User: What surface of the target does this nanobody cover? The target is a DUF5666 domain-containing protein from Thalassomonas, possibly just one domain of it.

Target: MLCAISLSSAAMAGSYQYGKVSELITEGDRVTFQLDTANGVDIRDESCNGATLNFVIDFNSKATAQIMYQTALESKRDGINIGVNGAGNCGPGGEFEQVDTIAR

Starting nanobody: QWQLVESGGGLVQAGGSLRLSCTASGFTVSSVNMGWYRQTAGNEREWVALILPDGRTGYADSVKGRFTISRDNAKNTVYLQMNSLKPEDTAVYYCTAMLYDSSSGRQEIYWGQGTPVTVSS

Computed backbone of the complex, before any changes:
């Protein structure tokens, strides 16, 4: 048995935003949405530095995708604030980030 | 099971300082998003400050440069240091935590009971 103690320091946490859903688009097996953070929180992962951040819910990769979608949809419809933690790694444009956690 | 207990509120003159404390039980403050909101009579609760597990912080524009959120993991406590206080900072201040709620199947924002702050002119 290899006895290697490998402590991953907390990987750079993804972005966090708190606000109201302003755009929500369904396309194929995914939903993307933006948050209006003018009176909320916008803390970006280093790789997620695009002017606009689009959160992605991928229905093929998340067991909780439907609940996440319903929470985002409630925000869009009812104007409630939600908190979204992203998974980081927004790609070359810094604009698309997979959702890790949604809270209201 | 989980509790958030705020303390440190009170009456302070404009220009003064106050430090709010929030002690958590049932979970570790460094493992979740912790924050502060405030509410004036007749208005919605307004976000004030947030600290993430990795230590990054965020502030509402109205308090940037005057308020500082921090935490003491040994005491399982989060603080809001409020400097250069103004009468418009008068509100009930609520500590918050983002915690998983098994009944809803998602993370929810949980609230303390609040600690009142009054800033006199």
């Amino acid at each position: 048995m290899l006895c290697a103690i490998s402590l991953s320091s907390a990987a750079m946490a993804g972005s966090y935003q708190y606000g109201k859903v302003s755009e929500l688009i369904t396309e194929g097996d995914r939903v993307t949405f933006q948050l209006d953070t003018a009176n909320g929180v916008d803390i970006r992962d280093e790789s997620c530095n695009g002017a606009t951040l689009n959160f992605v819910i991928d229905f093929n990769s998340k067991a909780t995708a439907q609940i996440m979608y319903q929470t985002a949809l409630e925000s869009k419809r009812d104007g409630i604030n939600i908190g979204v933690n992203g998974a980081g790694n927004c790609g070359p444009g810094g604009e698309f980030e997979q959702v890790d956690t949604i809270a209201r | 099971q989980w509790q958030l207990v705020e303390s440190g509120g009170g009456l302070v003159q404009a220009g003064g300082s106050l430090r709010l404390s929030c002690t958590a039980s049932g979970f570790t403050v460094s493992s979740v998003n912790m924050g502060w909101y405030r509410q004036t009579a007749g208005n919605e609760r307004e976000w004030v400050a947030l600290i993430l597990p990795d230590g990054r912080t965020g502030y509402a524009d109205s308090v940037k440069g005057r308020f500082t959120i921090s935490r003491d993991n040994a005491k399982n406590t989060v603080y809001l240091q409020m400097n250069s206080l103004k009468p418009e900072d008068t509100a009930v201040y609520y500590c918050t935590a983002m915690l998983y709620d098994s009944s809803s199947g998602r993370q929810e924002i949980y609230w303390g009971q609040g600690t009142p702050v009054t800033v006199s002119s």

Model: It covers a face made mostly of strands, including target Tyr16, Tyr18, Val41, Ile43, Asn85, Thr101 and Ala103, plus adjoining loops. All structures and binding outcomes here are predicted rather than measured. Numbering is sequential along each chain, with no antibody scheme.

User: What does R56D do in the binder's CDR2?

Model: Predicted binding is much weaker. Binder Arg56 hydrogen-bonds to the backbone of target Ala13, Gly14 and Arg44 and rests against Ile43. Aspartate is short and cannot donate such bonds, which may be why the mutant has no reliable binding pose.

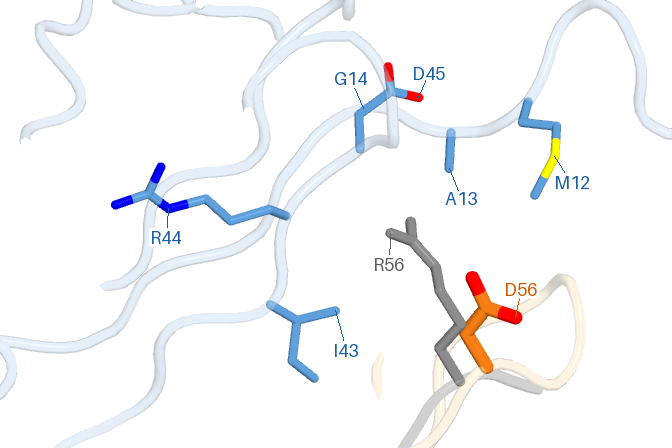
R56D, with the old side chain gray, the new one orange, and target residues including Ala13, Gly14, Ile43 and Arg44 blue. Only one of the repeated predictions is pictured each time, with dashes for its possible hydrogen bonds; the description keeps to bonds found in a majority of the models.

User: And N33Y, in CDR1?

Model: It is expected to hurt. Binder Asn33 hydrogen-bonds to target Asn85, whereas with tyrosine the docking is uncertain. The ring probably cannot reproduce that short polar link.

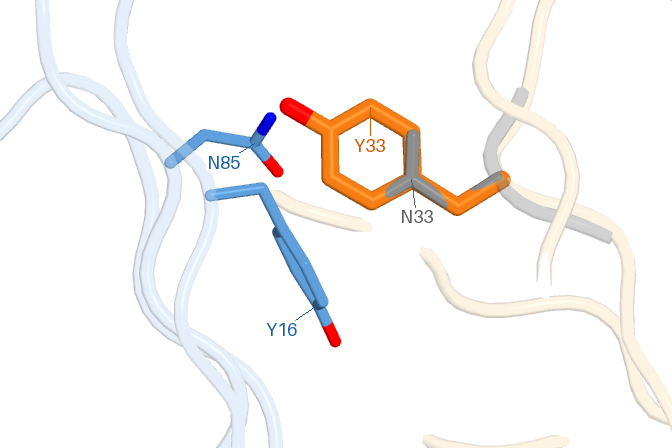
N33Y laid onto the earlier design's pose, with target Tyr16 and Asn85.

User: How about L52H, in CDR2?

Model: Computed binding goes down sharply. Binder Leu52 lies against target Tyr16 and Ile43, and the mutant finds no convincing placement. A polar imidazole seems a poor match for this hydrophobic patch.

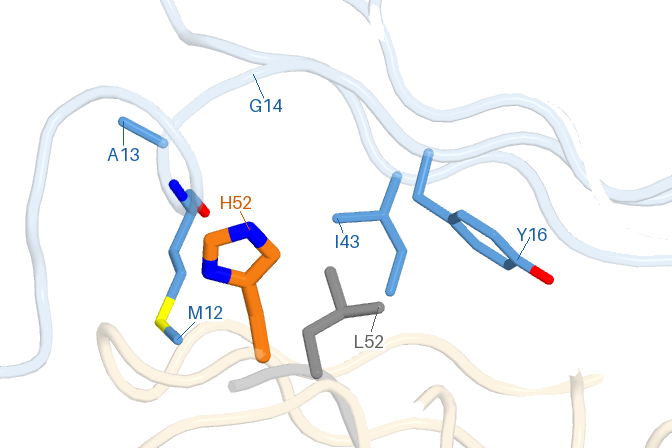
L52H beside target Tyr16 and Ile43.

User: What about D54N, in the same loop?

Model: This is predicted to be damaging. Binder Asp54 only grazes target Ala13, yet asparagine leaves the pose in doubt. The contacts do not explain the loss.

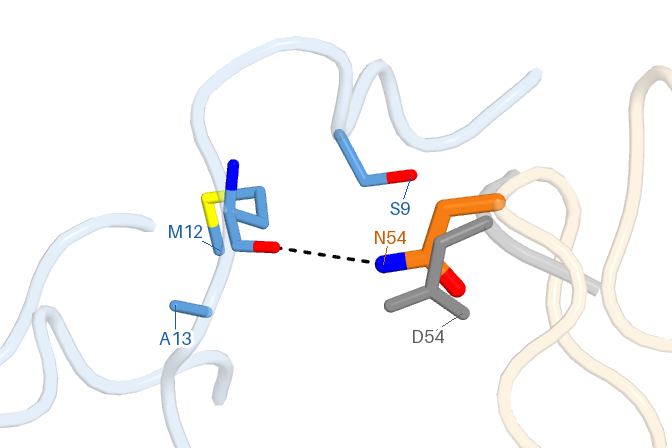
D54N with target Ser9, Met12 and Ala13.

User: What happens with I109W, in CDR3?

Model: Predicted binding is weaker. Binder Ile109 fits against target Tyr18 and Arg104. Tryptophan gives no dependable complex, perhaps because its indole is too large for that space.

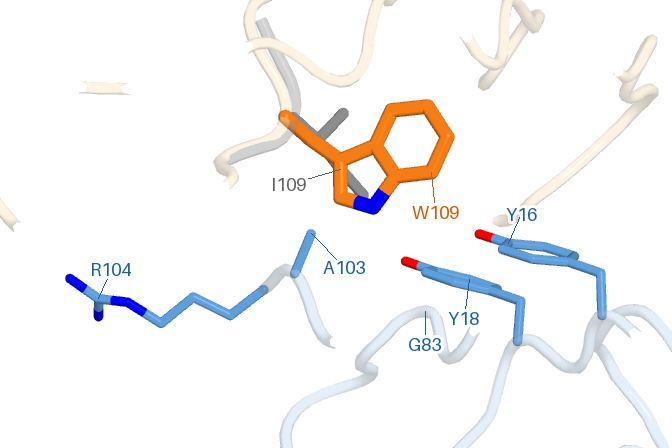
I109W near target Tyr18 and Arg104.

User: And R106Y, also in CDR3?

Model: It is predicted to be tolerated, without a gain. Binder Arg106 touches the similarly charged target Arg104, while tyrosine meets target Ile67 instead. The pose moves, bringing binder Tyr100 onto target Thr101, but binder Asn33, Met98 and Ile109 lose target Asn85, Ala103 and Arg104, respectively. Those losses may cancel any relief from repulsion.

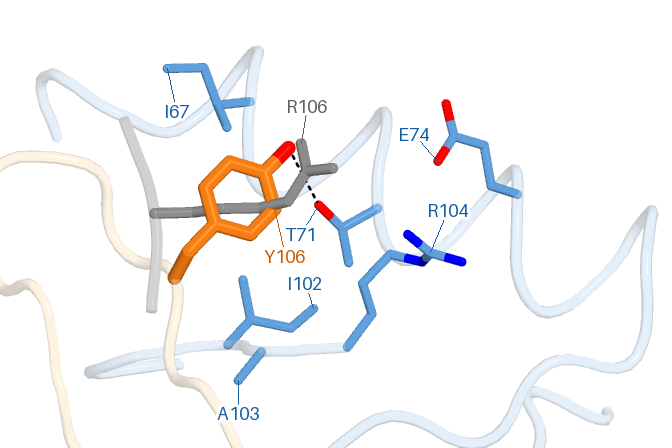
R106Y with target Ile67, Glu74 and Arg104.

User: How does R56I fare?

Model: Computed binding goes down, and the placement becomes unreliable. Isoleucine could in principle pack against target Ile43, but its side chain cannot replace arginine's hydrogen bonds to the target backbone. Both mutants at this position suggest those bonds matter.

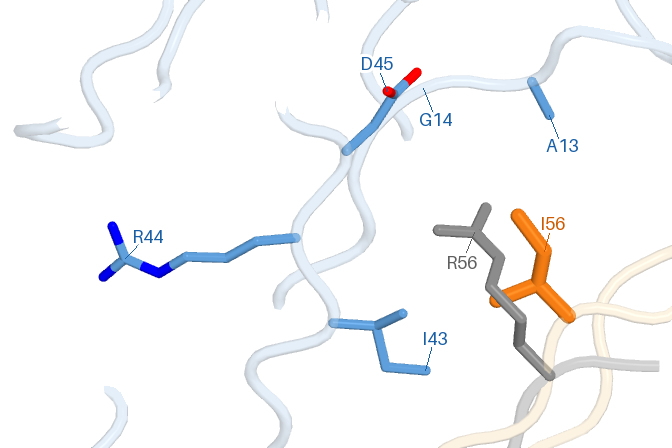
R56I beside target Ala13, Gly14, Ile43 and Arg44.

User: What does Q107Y do in CDR3?

Model: It is predicted to be advantageous, and this mutant replaces the starting design as the baseline. Like glutamine, binder Tyr107 lies on target Thr101 and Ala103. The partners are unchanged, so the gain may come from a flat, less flexible side chain covering these small residues better.

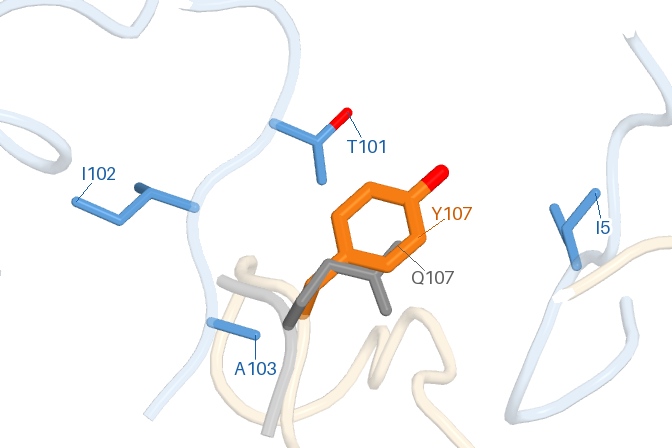
Q107Y with target Thr101 and Ala103.

User: And L99D, in that loop?

Model: It is expected to hurt badly. Binder Leu99 has no persistent target contact, yet aspartate leaves no credible pose. Contacts offer no explanation, though a charge here might disturb the shape of CDR3.

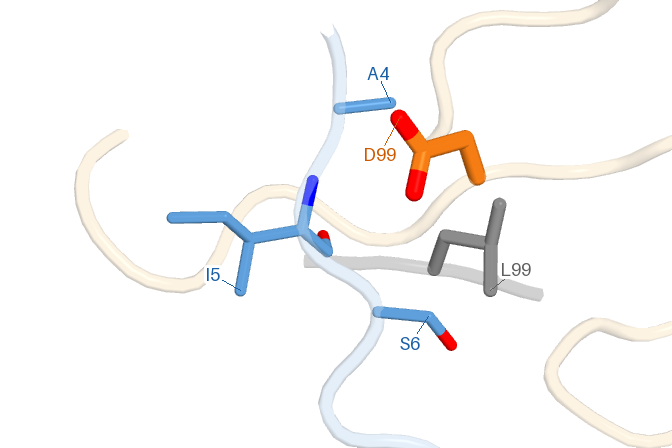
L99D with target Ala4, Ile5 and Ser6.

User: What about S102F, further along CDR3?

Model: Computed binding is about the same. Neither serine nor phenylalanine consistently reaches the target, so the ring apparently finds nothing to cover.

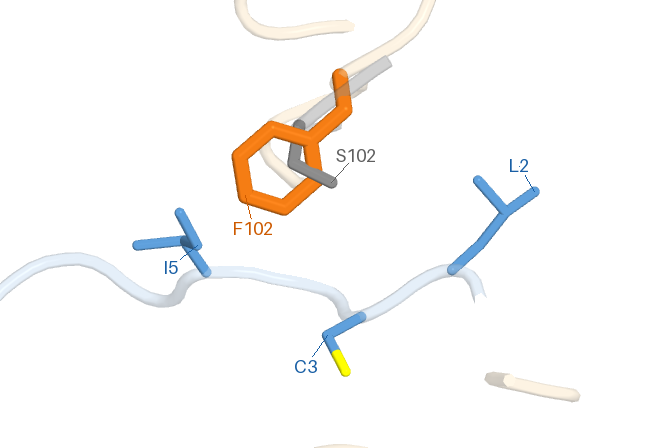
S102F with target Leu2, Cys3 and Ile5.

User: How does D54F turn out?

Model: Predicted binding is far weaker, with no trustworthy docking. The faint contact of binder Asp54 with target Ala13 again cannot account for it. Since asparagine also does worse, the carboxylate may support the loop's shape or charge balance.

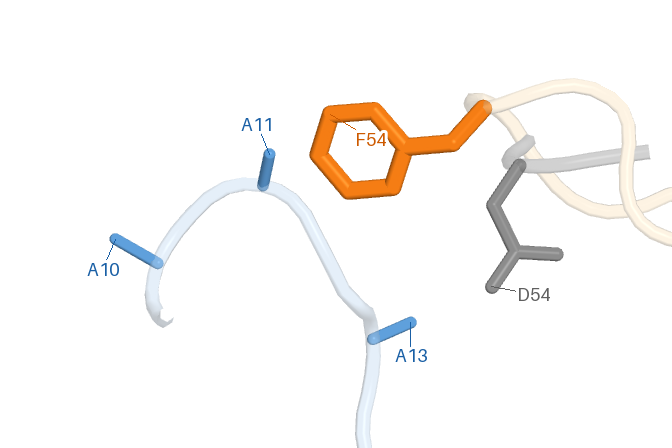
D54F near target Ala10, Ala11 and Ala13.

User: And S102T?

Model: The change is predicted to be tolerated, but it is not kept. Threonine, like serine, makes no lasting target contact, which fits a position outside the interface.

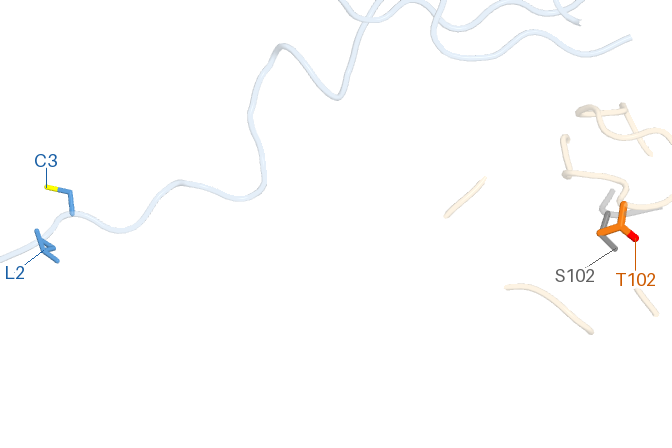
S102T with target Leu2 and Cys3.

User: What does S31Y do in CDR1?

Model: Computed binding holds level. Binder Ser31 brushes target Ser6 and Leu7, and tyrosine brushes target Ile5 and Ser6. Exchanging such marginal contacts seems to matter little.

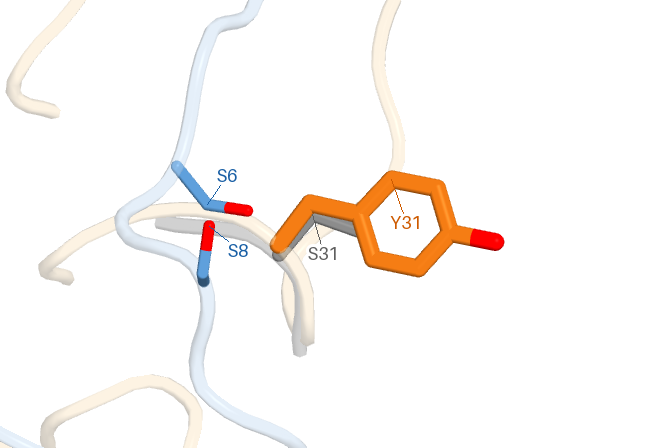
S31Y near target Ser6 and Ser8.

User: How about N33L?

Model: The modelled interface deteriorates. In the baseline, binder Asn33 leans on target Tyr16 and hydrogen-bonds to Asn85, while the mutant has no secure pose. Leucine is similar in size but nonpolar, so the missing amide could explain both this result and the one with tyrosine.

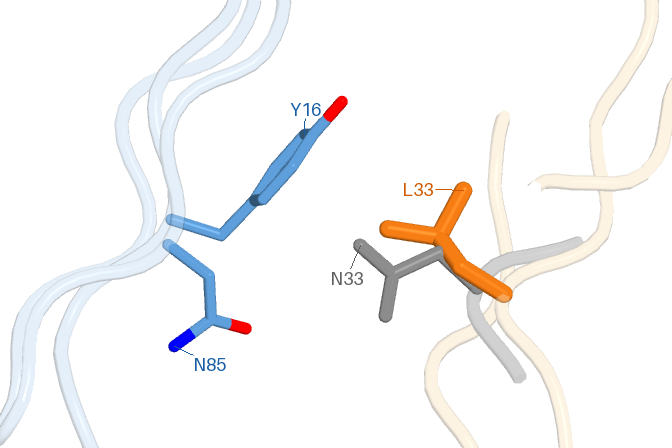
N33L beside target Tyr16 and Asn85.

User: What happens with L50V, in CDR2?

Model: Predicted binding is stronger, making L50V+Q107Y the baseline. Binder Leu50 contacts target Tyr16, whereas Val50 contacts target Val41, and binder Met98 now also reaches target Ile102. The shorter hydrophobic side chain may let the surfaces settle together more closely.

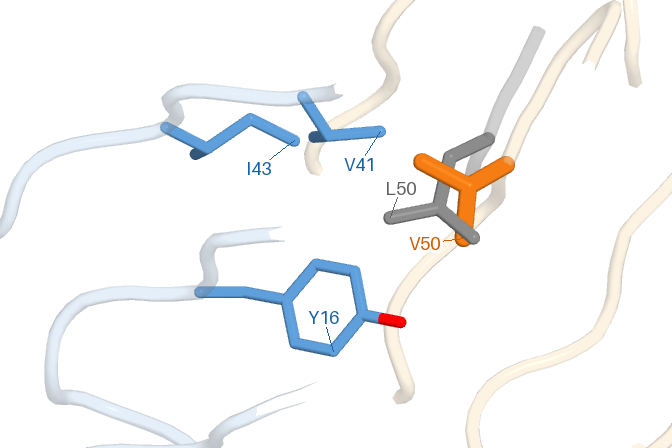
L50V with target Tyr16, Val41 and Ile43.

User: And E108A, in CDR3?

Model: It is expected to make little difference. Binder Glu108 forms a salt bridge with target Arg104, while alanine only skims target Ala103 and Arg104. The bridge apparently adds little, as is common for ion pairs exposed to water.

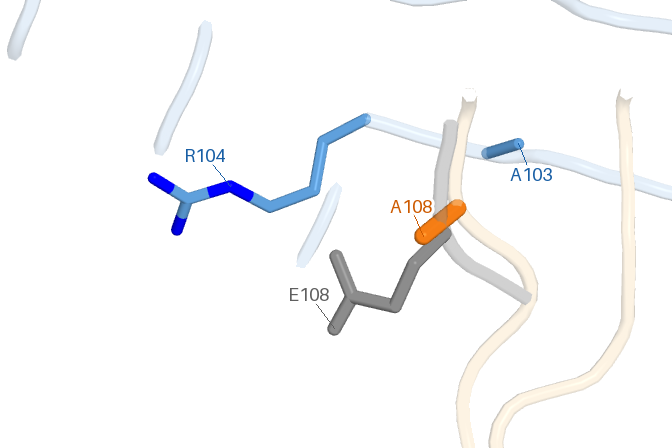
E108A beside target Ala103 and Arg104.

User: What about R106L?

Model: Predicted binding is essentially unchanged. In this baseline, binder Arg106 touches target Ile67, hydrogen-bonds to Thr71 and pairs with Glu74, but still sits against the target's positive Arg104. Leucine keeps only Ile67. Binder Met98 also loses target Ile102, and binder Ile109 loses its backbone hydrogen bond with target Arg104. Removing the repulsion may offset these losses.

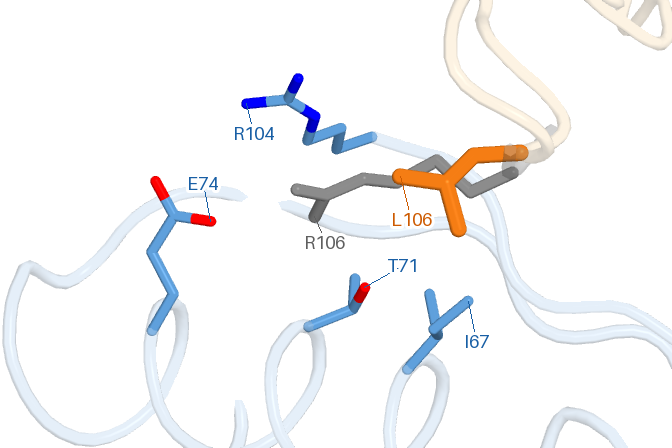
R106L with target Ile67, Thr71, Glu74 and Arg104.

User: How does M98G fare, in CDR3?

Model: Computed binding goes down. Binder Met98 spans target Thr101, Ile102 and Ala103, while glycine maintains no contact. Removing the side chain probably leaves a gap over that strand.

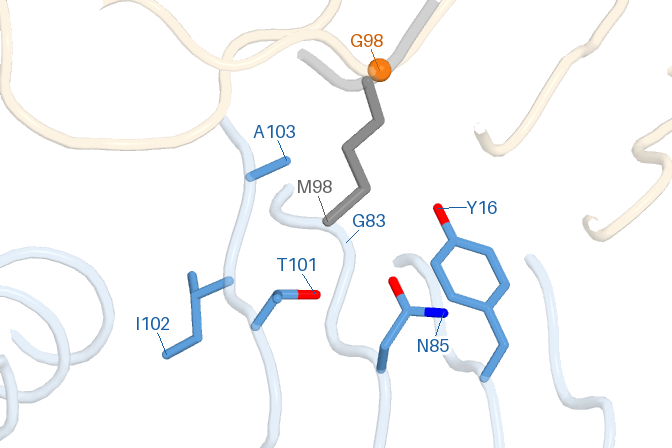
M98G with target Tyr16, Gly83, Thr101, Ile102 and Ala103.

User: And M98F?

Model: The modelled interface improves, and the change joins the baseline. Binder Phe98 retains methionine's contacts with target Thr101, Ile102 and Ala103 and adds Tyr16 and Gly83. The ring plausibly fills the space above the target glycine, which agrees with the cost of emptying this position.

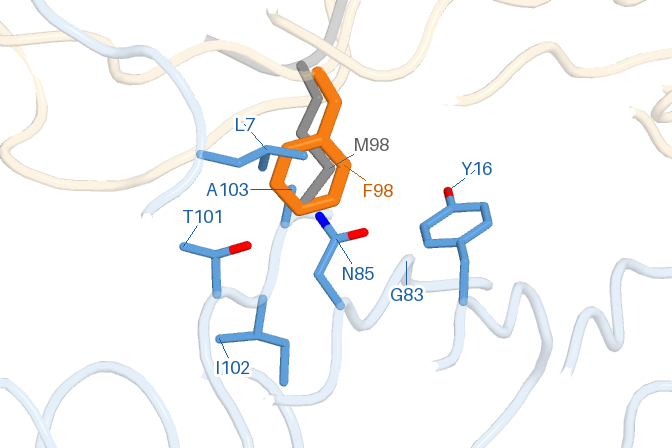
M98F with target Tyr16, Gly83, Thr101, Ile102 and Ala103.

User: Which design is best overall?

Model: It is L50V+M98F+Q107Y, which has a confidently modelled interface and much stronger predicted binding than the start.

Final nanobody: QWQLVESGGGLVQAGGSLRLSCTASGFTVSSVNMGWYRQTAGNEREWVAVILPDGRTGYADSVKGRFTISRDNAKNTVYLQMNSLKPEDTAVYYCTAFLYDSSSGRYEIYWGQGTPVTVSS

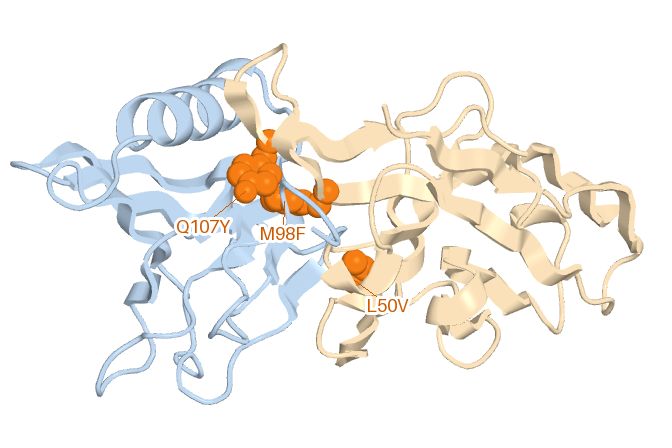
The whole final complex, with the target pale blue, the binder pale orange and the side chains changed by L50V+M98F+Q107Y as orange spheres.

User: What does this target want from a binder?

Model: The predictions favor well-fitted hydrophobic cover across its strands. On the binder, that means aromatic rings at 98 and 107, a compact valine at 50, and aliphatic Leu52 and Ile109. Framework Tyr37 and Trp47 also rest on target Tyr18, and binder Glu44 pairs with target Lys20, though no mutant tests them.

They also favor keeping the polar anchors: binder Arg56 for the target's loop backbone and binder Asn33 for target Asn85. Binder Asp54 and Leu99 are worth keeping despite little direct contact, while binder positions 31, 102, 106 and 108 accept the changes tried without benefit. The things to avoid in the binder, by these predictions, are replacing those anchors, a polar ring at 52, negative charge at 99, tryptophan's bulk at 109 and the loss of the side chain at 98.